# A nanobody against the penicillinase repressor, change by change

The nanobody covers a patch of the penicillinase repressor from Bacillota that spans two stretches of chain: a helix end with the loop that follows it, and a pair of strands with their adjoining loops. Acidic and nonpolar side chains lie side by side here.

Target sequence: MEPEINLTNADWRLMDIVWDHEPIESPELCHIAEQKLGWKRTTTYTVLKRLCEKGYLVSELSVVTSLIARREAGRKEGSQLVNRGFKGSLPAFIAAFLEGGDLSSSEAAQIEKLLQEYRER

Starting nanobody: QVKLQESGGGLVQPGESLTLSCAVSVRDGSILIMGWYRQAPGKQREMVASIKNDGKLKYLDSVKGRFTVSRDNTKNTVKLQMNSLKPEDTAIYYCNALVFLGGRYHYYWGQGTQVTVSS

Backbone model:
């Protein structure tokens, strides 16, 4: 059974910065978080500590790096949504999304190409 | 338990090249990051280059385009190709690695190898 990912909105925002700048010293991480998110240093360290405790970041000698890739975190979050909202049915999720009319012609073409490539593997 | 052994340092003229190499000896562990730091006399240690196990790279701005880091995950070695060396590159260069061992991540350091660039 695949382990679930547990990232709050604040967690995602700090992870975003780390993925873009890692390995990064924690004072510099605080500087960027202040610039991009308006966070106080204490907020950044609280979220950093929480992400380290959850196993998504490591901070050692004040150097921070991620333990999960951005694509993998996104895939796991999406999988959890499908499981929770659609009983694990990706086709049901896709159908519901398409009913909402959120897909442009360009996006539809790109998705068709991705599905064709998947089937040919 | 984890040992890092650097080699390849030396004395060179400005504009010349050196290749540093570091072998990481670890049993029942995995290496997330390998990299190089340097420290010149009277200055703080600074990161020169790093490479994650997925190939993600980072370089110190002043060495971009001149230095290239690479790693061999089969042999657990990291190399630093240093081209167009300048006197300001003179420093002790330290190999480091972030290793998962015994359920936790920890940084390990080599003893350092001297690089001297002089006219």
């Amino acid at each position: 059974m695949e382990p679930e990912i547990n990232l709050t909105n604040a967690d995602w925002r700090l992870m975003d910065i780390v993925w873009d700048h890692e390995p990064i010293e924690s004072p510099e991480l605080c500087h960027i978080a202040e610039q991009k998110l308006g966070w106080k240093r204490t907020t950044t360290y609280t979220v950093l500590k929480r992400l380290c405790e959850k196993g998504y970041l490591v901070s050692e000698l004040s150097v921070v790096t991620s333990l999960i890739a951005r694509r993998e975190a996104g895939r796991k979050e999406g999988s959890q949504l499908v499981n929770r909202g659609f009983k694990g049915s990706l086709p049901a999720f896709i159908a519901a999304f398409l009913e909402g009319g959120d897909l442009s012609s360009s996006e539809a073409a790109q998705i068709e190409k991705l599905l064709q490539e998947y089937r040919e593997r | 338990q984890v040992k890092l052994q650097e080699s390849g340092g030396g004395l060179v003229q400005p504009g010349e090249s050196l290749t540093l190499s570091c072998a990481v000896s670890v049993r029942d562990g995995s290496i997330l990051i390998m990299g190089w730091y340097r420290q010149a006399p009277g200055k703080q240690r600074e990161m020169v280059a790093s490479i994650k196990n997925d190939g993600k790279l980072k370089y110190l701005d002043s060495v971009k385009g001149r230095f290239t880091v690479s790693r061999d995950n089969t042999k657990n070695t990291v190399k630093l190709q240093m081209n167009s060396l300048k006197p300001e590159d003179t420093a002790i260069y330290y190999c480091n690695a972030l290793v998962f061992l015994g359920g936790r991540y920890h940084y390990y350091w080599g003893q350092g190898t001297q690089v001297t660039v002089s006219s």

All structures and binding outcomes here are computed from predicted complexes, and none is measured. Residues are numbered sequentially along each chain, without an antibody numbering scheme. Each design is compared with the template, the best design so far, which at first is the starting nanobody.

## 1. H106T and Y107H

In the binder's CDR3, H106 hydrogen-bonds to target E60, and Y107 rests against target E60 and V63. With both changed, the design ranks about level, and the template stays. T106 has no steady partner, while H107 bonds to the E60 backbone and lies against target E60 and L61. Gains and losses may cancel.

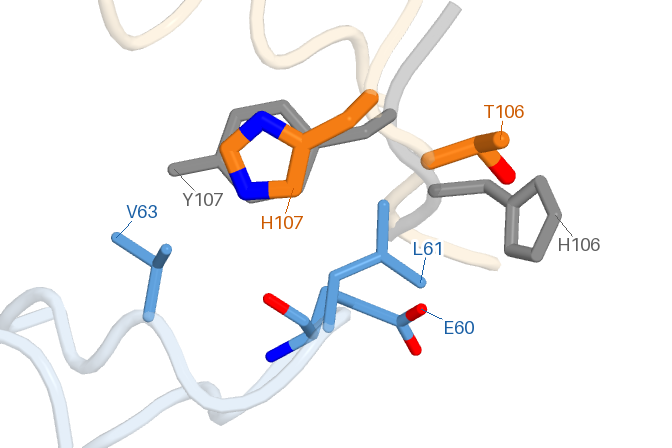
Y107H and H106T beside target E60, L61 and V63, with old side chains gray, new ones orange and target residues blue. These views use one predicted model apiece and draw its polar contacts as dashes; some don't hold up in repeat predictions, and the text doesn't count them.

## 2. L32W

CDR1's L32 only grazes target T65, S66 and L67. Tryptophan here is predicted to weaken binding. The model cannot place this nanobody with confidence, so crowding by the large ring is only a guess.

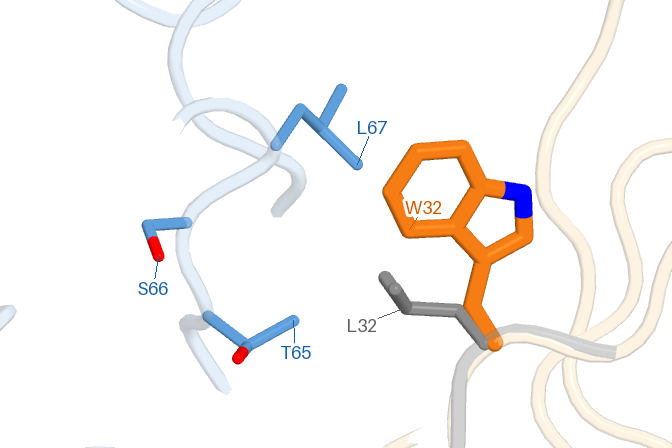
L32W overlaid on the template's pose, near target T65, S66 and L67.

## 3. I33L

I33, also in CDR1, sits against target T65. The leucine version is expected to be a stronger binder and becomes the template. L33 meets target P23, while binder L32 and K52 settle against T65. Binder L98 gains contact with target E60, though H106 loses its bond there. Branching farther from the backbone probably lets leucine fit the proline ring better.

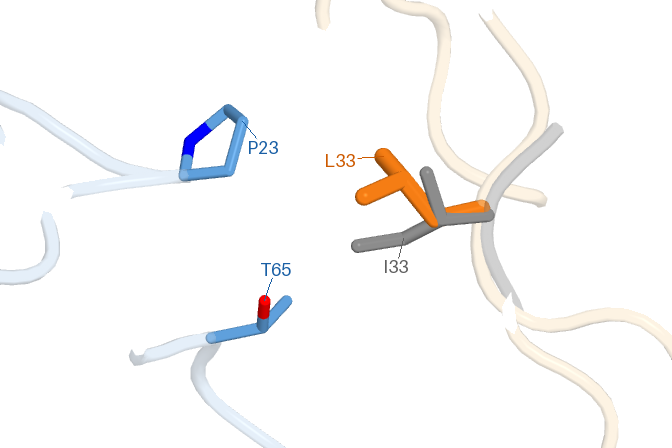
I33L with target P23 and T65.

## 4. K58R and Y107M

CDR2's K58 bonds to the backbone of target H21 and P23 and leans on P23. Y107 now covers target E60, L61 and V63. The double change ranks higher, and both substitutions are carried forward. R58 bonds to the target backbone at D20 and H21, M107 keeps the tyrosine's partners, and binder R45 forms a salt bridge with target E25. Arginine's reach or methionine's flexibility could help, but neither is tested alone.

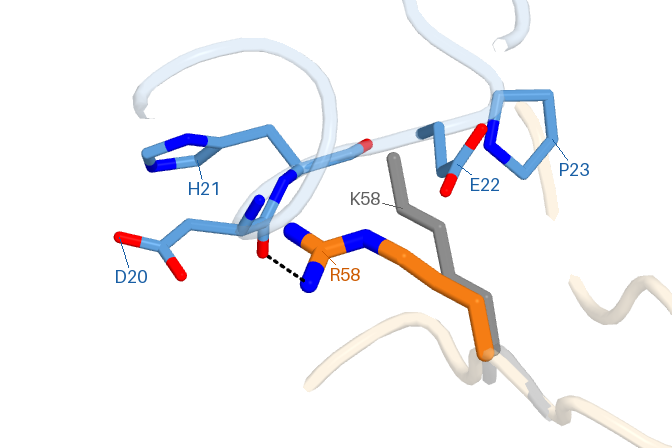
K58R with target D20, H21, E22 and P23.

## 5. K52I

K52 in CDR2 makes a salt bridge with target E22 and hydrogen-bonds to the side chain and backbone of target S66. With isoleucine, the nanobody is predicted to bind more weakly. I52 nestles against target E22, P23 and T65 but can make none of those bonds, and binder D54 lies close to the like-charged E22. Nonpolar contact seems a poor trade for the lysine's polar ones.

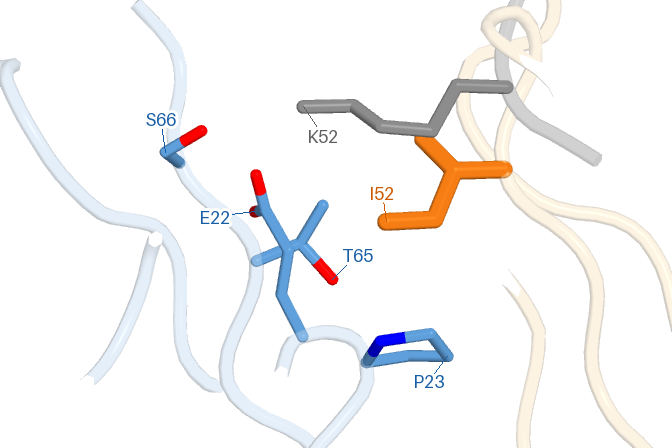
K52I with target E22, P23, T65 and S66.

## 6. L98W

CDR3's L98 lies against target V58 and E60. The tryptophan design ranks lower. W98 spreads farther, onto target S59, V63 and T65, but binder Y105 loses contact with V58. The ring may gain its surface at a neighbor's expense.

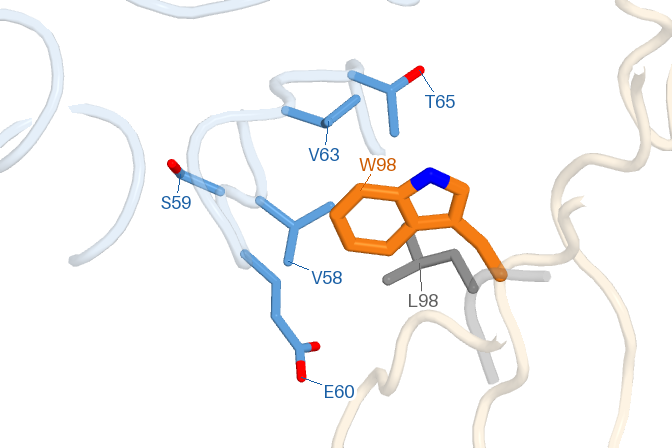
L98W with target V58, S59, E60, V63 and T65.

## 7. M107R

Binder M107 touches target E60, L61 and V63. Arginine makes the design far less likely to bind, by the model. R107 keeps the same partners, with no salt bridge to E60. The contacts alone do not explain the drop, though holding a charge against leucine and valine is plausibly costly.

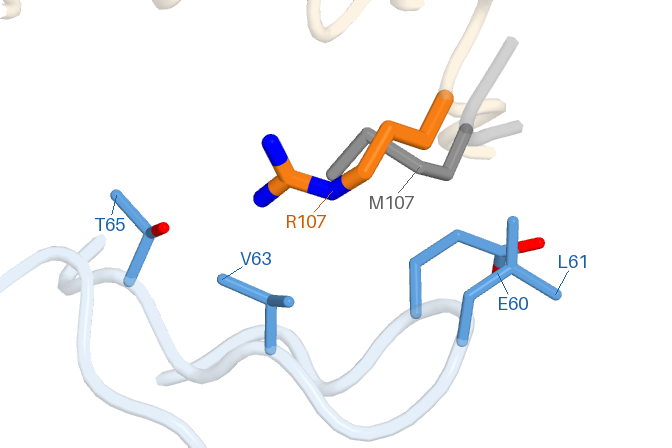
M107R with target E60, L61, V63 and T65.

## 8. L33V and Y105R

L33 rests on target P23, and CDR3's Y105 on target V58 and L67. The pair is expected to give a much weaker binder. No reliable pose emerges. Valine might fall short of P23, and arginine might suit its nonpolar surroundings poorly, but their effects cannot be separated.

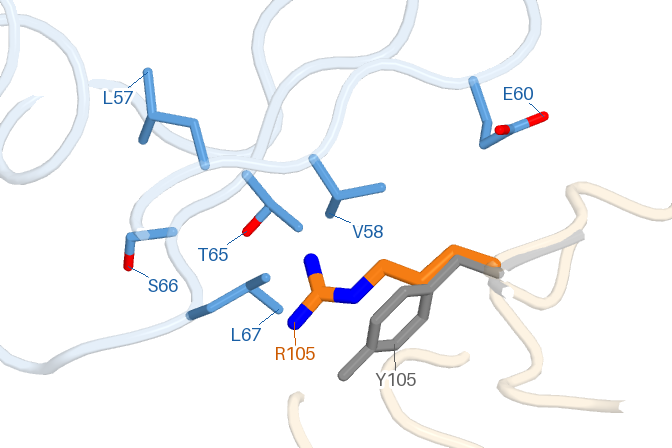
Y105R overlaid on the template's pose, near target V58, E60 and L67.

## 9. L33F and H106M

L33 contacts target P23, whereas H106 only brushes target E60. Together these changes are predicted to weaken binding. F33 adds target V63 and T65, and M106 remains peripheral. The contacts offer no clear cause, and either change could be responsible.

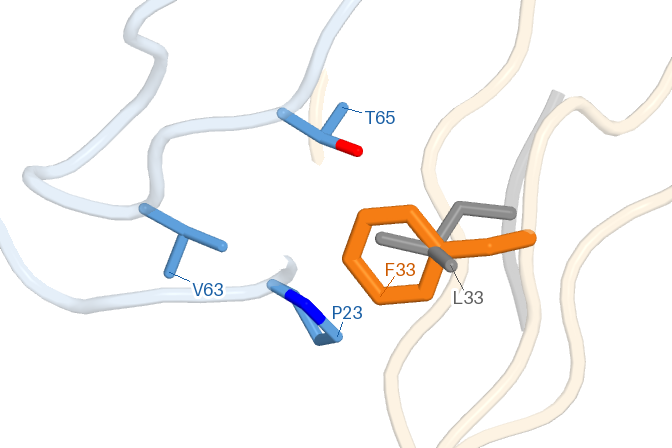
L33F with target P23, V63 and T65.

## 10. K52R and M107N

K52 bonds to target E22 and S66, while M107 covers target E60, L61 and V63. This design ranks far lower. R52 keeps the salt bridge and the bond to the S66 backbone but loses the one to its side chain. N107 bonds to the E60 backbone and gives up L61 and V63. Lost nonpolar cover is a plausible cause, although the arginine may contribute.

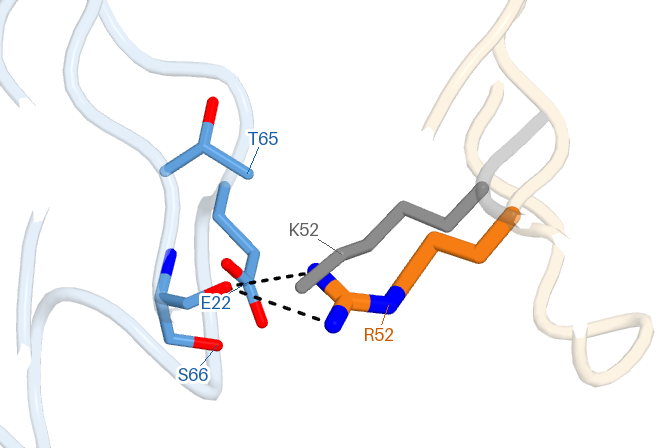
K52R with target E22, T65 and S66.

## 11. Y105N

Binder Y105 lies across target V58 and L67. With asparagine as the only change, the nanobody is predicted to bind much more weakly. Its placement on the target becomes uncertain. A small polar amide is probably a bad match for these hydrocarbon side chains.

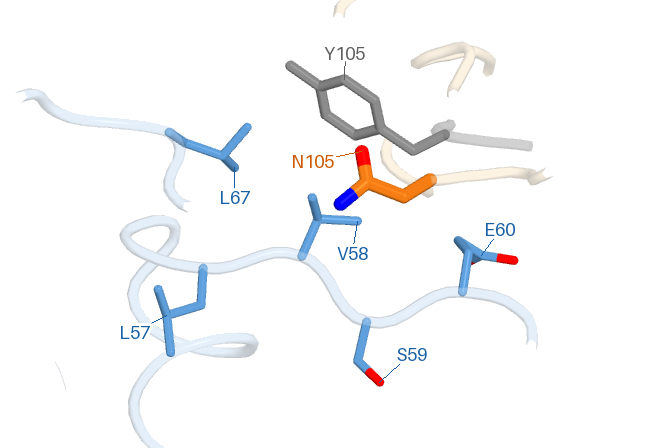
Y105N overlaid on the template's pose, near target V58, E60 and L67.

## 12. L98V

L98 reaches target V58 and E60. Shortening it to valine gives a design that is less likely to bind, by the model. V98 makes no lasting contact with the target. Since tryptophan also fares worse, the site appears to favor leucine's intermediate size.

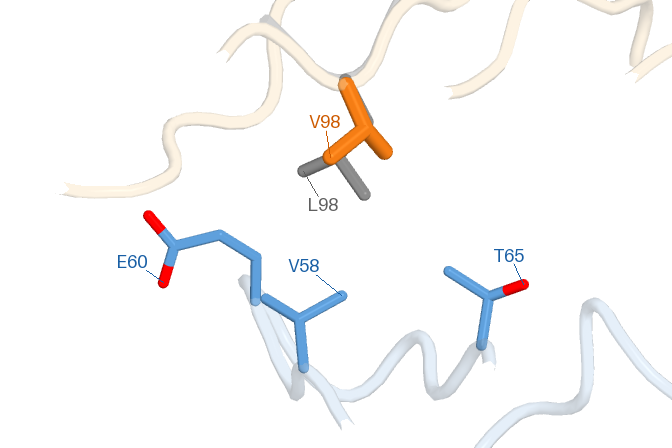
L98V with target V58, E60 and T65.

## 13. S50L

CDR2's small, polar S50 touches target P23. Leucine is predicted to strengthen binding, and this design becomes the template. L50 spans target P23 and V63, and binder L32 and K52 return to target T65. The R45 salt bridge and R58's bond to target D20 disappear. Filling the space between proline and valine with a nonpolar side chain apparently outweighs those losses.

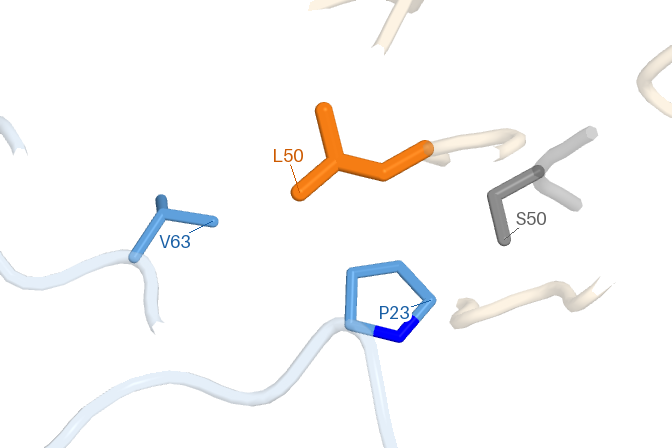
S50L with target P23 and V63.

## 14. R58S

Binder R58 now bonds to the backbone of target H21 and P23 and rests on P23. Serine leaves predicted binding essentially unchanged, and the template keeps arginine. S58 retains both kinds of contact with P23, suggesting that a long, charged side chain is dispensable here.

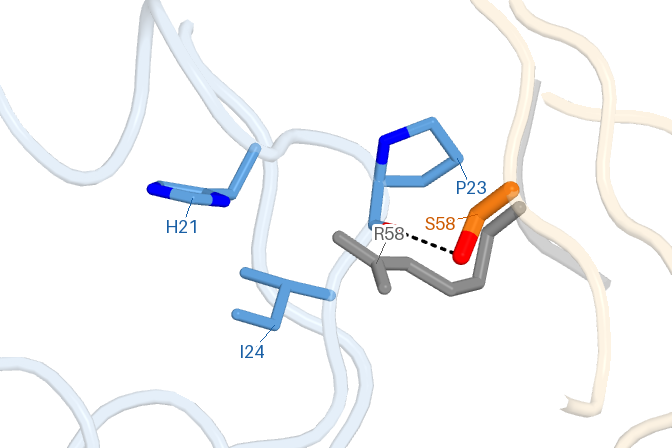
R58S with target H21, P23 and I24.

## 15. L98H and Y105V

L98 touches target V58 and E60, and Y105 touches target V58 and L67. The result is expected to be a weaker binder. H98 keeps only E60 and V105 only V58, although binder F100 picks up L67. K52 also loses its salt bridge to target E22. Thinner nonpolar cover may shift the whole interface, but neither change can be singled out.

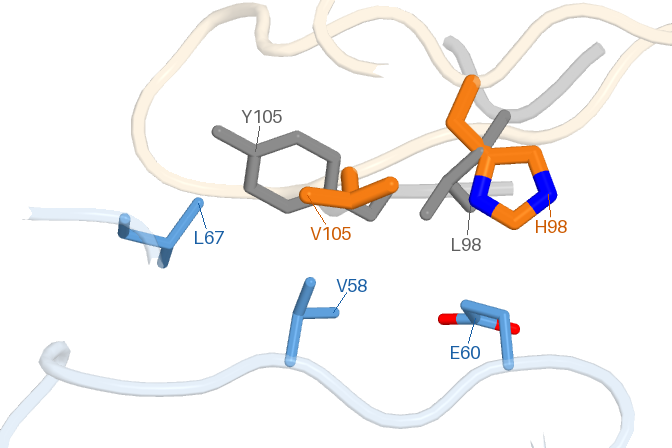
Y105V and L98H with target V58, E60 and L67.

## 16. L32S and Y105V

L32 now sits against target T65, with Y105 on target V58 and L67. This combination ranks lower. V105 holds both partners, but S32 scarcely reaches the target, and binder L33 and K52 no longer rest on T65. K52's bond to the side chain of target S66 also goes. Loosening around T65 may explain the result, though the smaller valine could matter too.

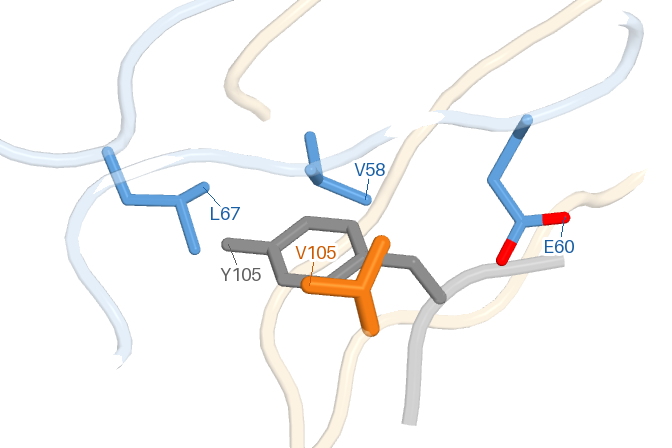
Y105V with target V58, E60 and L67.

## 17. H106S

Binder H106 has no steady target partner in this template. The serine design is about as likely to bind, by the model, so the template stands. S106 is equally detached, which suggests that this position contributes little.

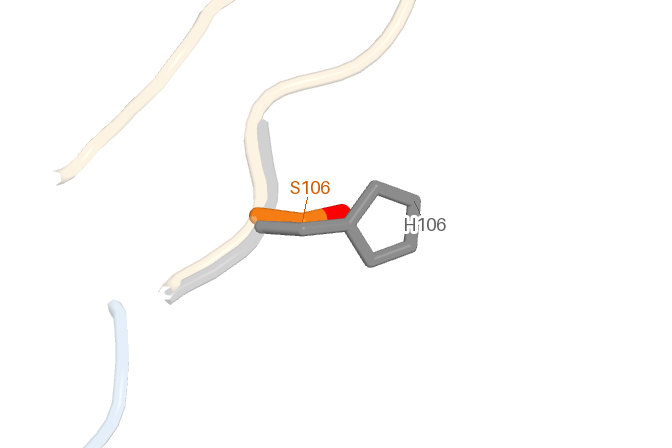
H106S, with no target residue close enough to be drawn.

## 18. L57M

The binder's L57, in CDR2, skims target E22 and P23. Methionine makes no appreciable difference to the ranking and is not kept. M57 is just as marginal, as one might expect from a conservative swap at the rim.

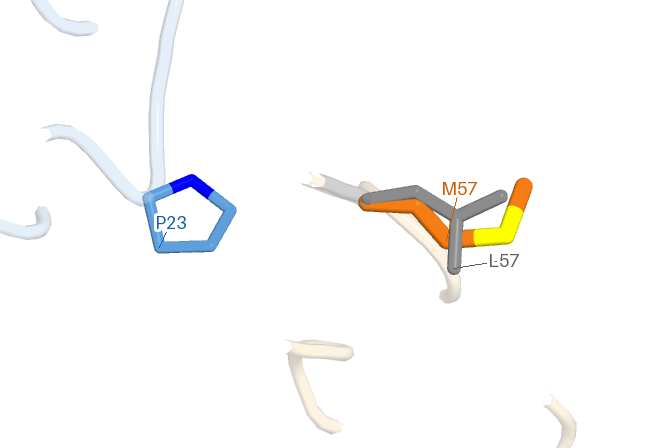
L57M near target P23.

## 19. L33F and Y105G

L33 rests on target P23 and T65, and Y105 on target V58 and L67. The changed nanobody is predicted to bind more weakly. F33 adds target V63, while G105 nearly leaves the interface. Binder L32 and F100 take up contacts that the tyrosine vacates, perhaps softening the loss, but K52 loses its salt bridge to target E22. Either change could drive this rearrangement.

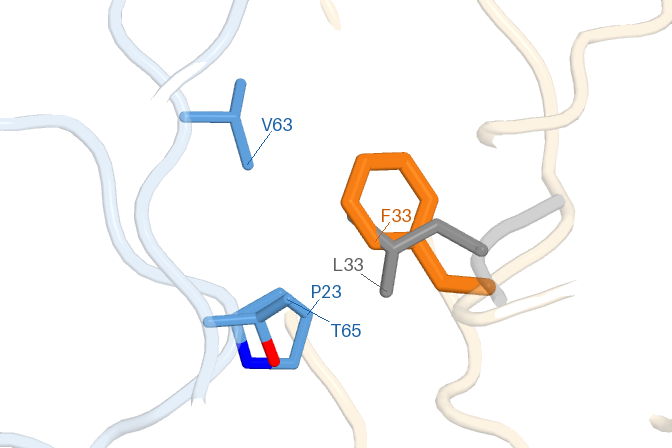
L33F with target P23, V63 and T65.

## The best design

Design 13 is the best overall, carrying I33L, S50L, K58R and Y107M. It ranks far higher than the starting nanobody, and its interface is predicted with confidence.

Final nanobody: QVKLQESGGGLVQPGESLTLSCAVSVRDGSILLMGWYRQAPGKQREMVALIKNDGKLRYLDSVKGRFTVSRDNTKNTVKLQMNSLKPEDTAIYYCNALVFLGGRYHMYWGQGTQVTVSS

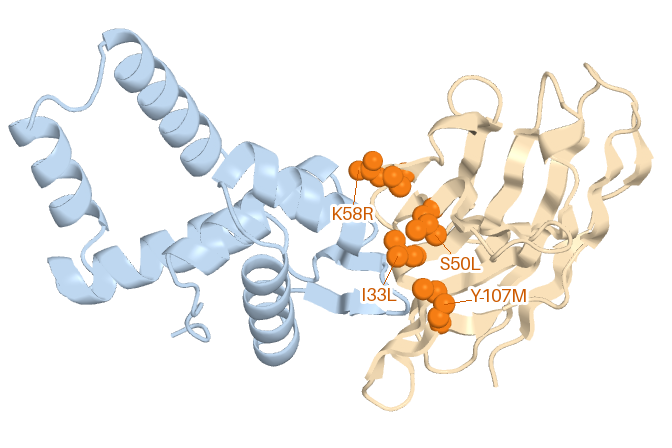
The whole final complex, with the target pale blue, the binder pale orange and side chains that differ from the start as orange spheres.

## What this target wants from a binder

The predictions favor medium-sized nonpolar side chains over target P23, V63 and T65. Leucines at binder positions 33 and 50 each help as single changes, and L32 adds cover on T65. In CDR3, the favored arrangement has leucine at 98 against target V58 and E60, tyrosine at 105 across V58 and L67, and methionine at 107 against E60, L61 and V63.

On the polar side, the model favors lysine at binder position 52, pairing with target E22 and bonding to S66. Binder K56 also pairs with E22, though it is never varied. Position 58 can reach the target backbone with arginine or serine, and positions 57 and 106 tolerate the single swaps tried.

The predictions argue against tryptophan at binder positions 32 or 98, valine at 98, isoleucine at 52, asparagine at 105 and arginine at 107. Designs with phenylalanine at 33 also rank lower, though always alongside another change. On this surface, side chains that match their neighbors in size and polarity appear to count for more than extra contacts.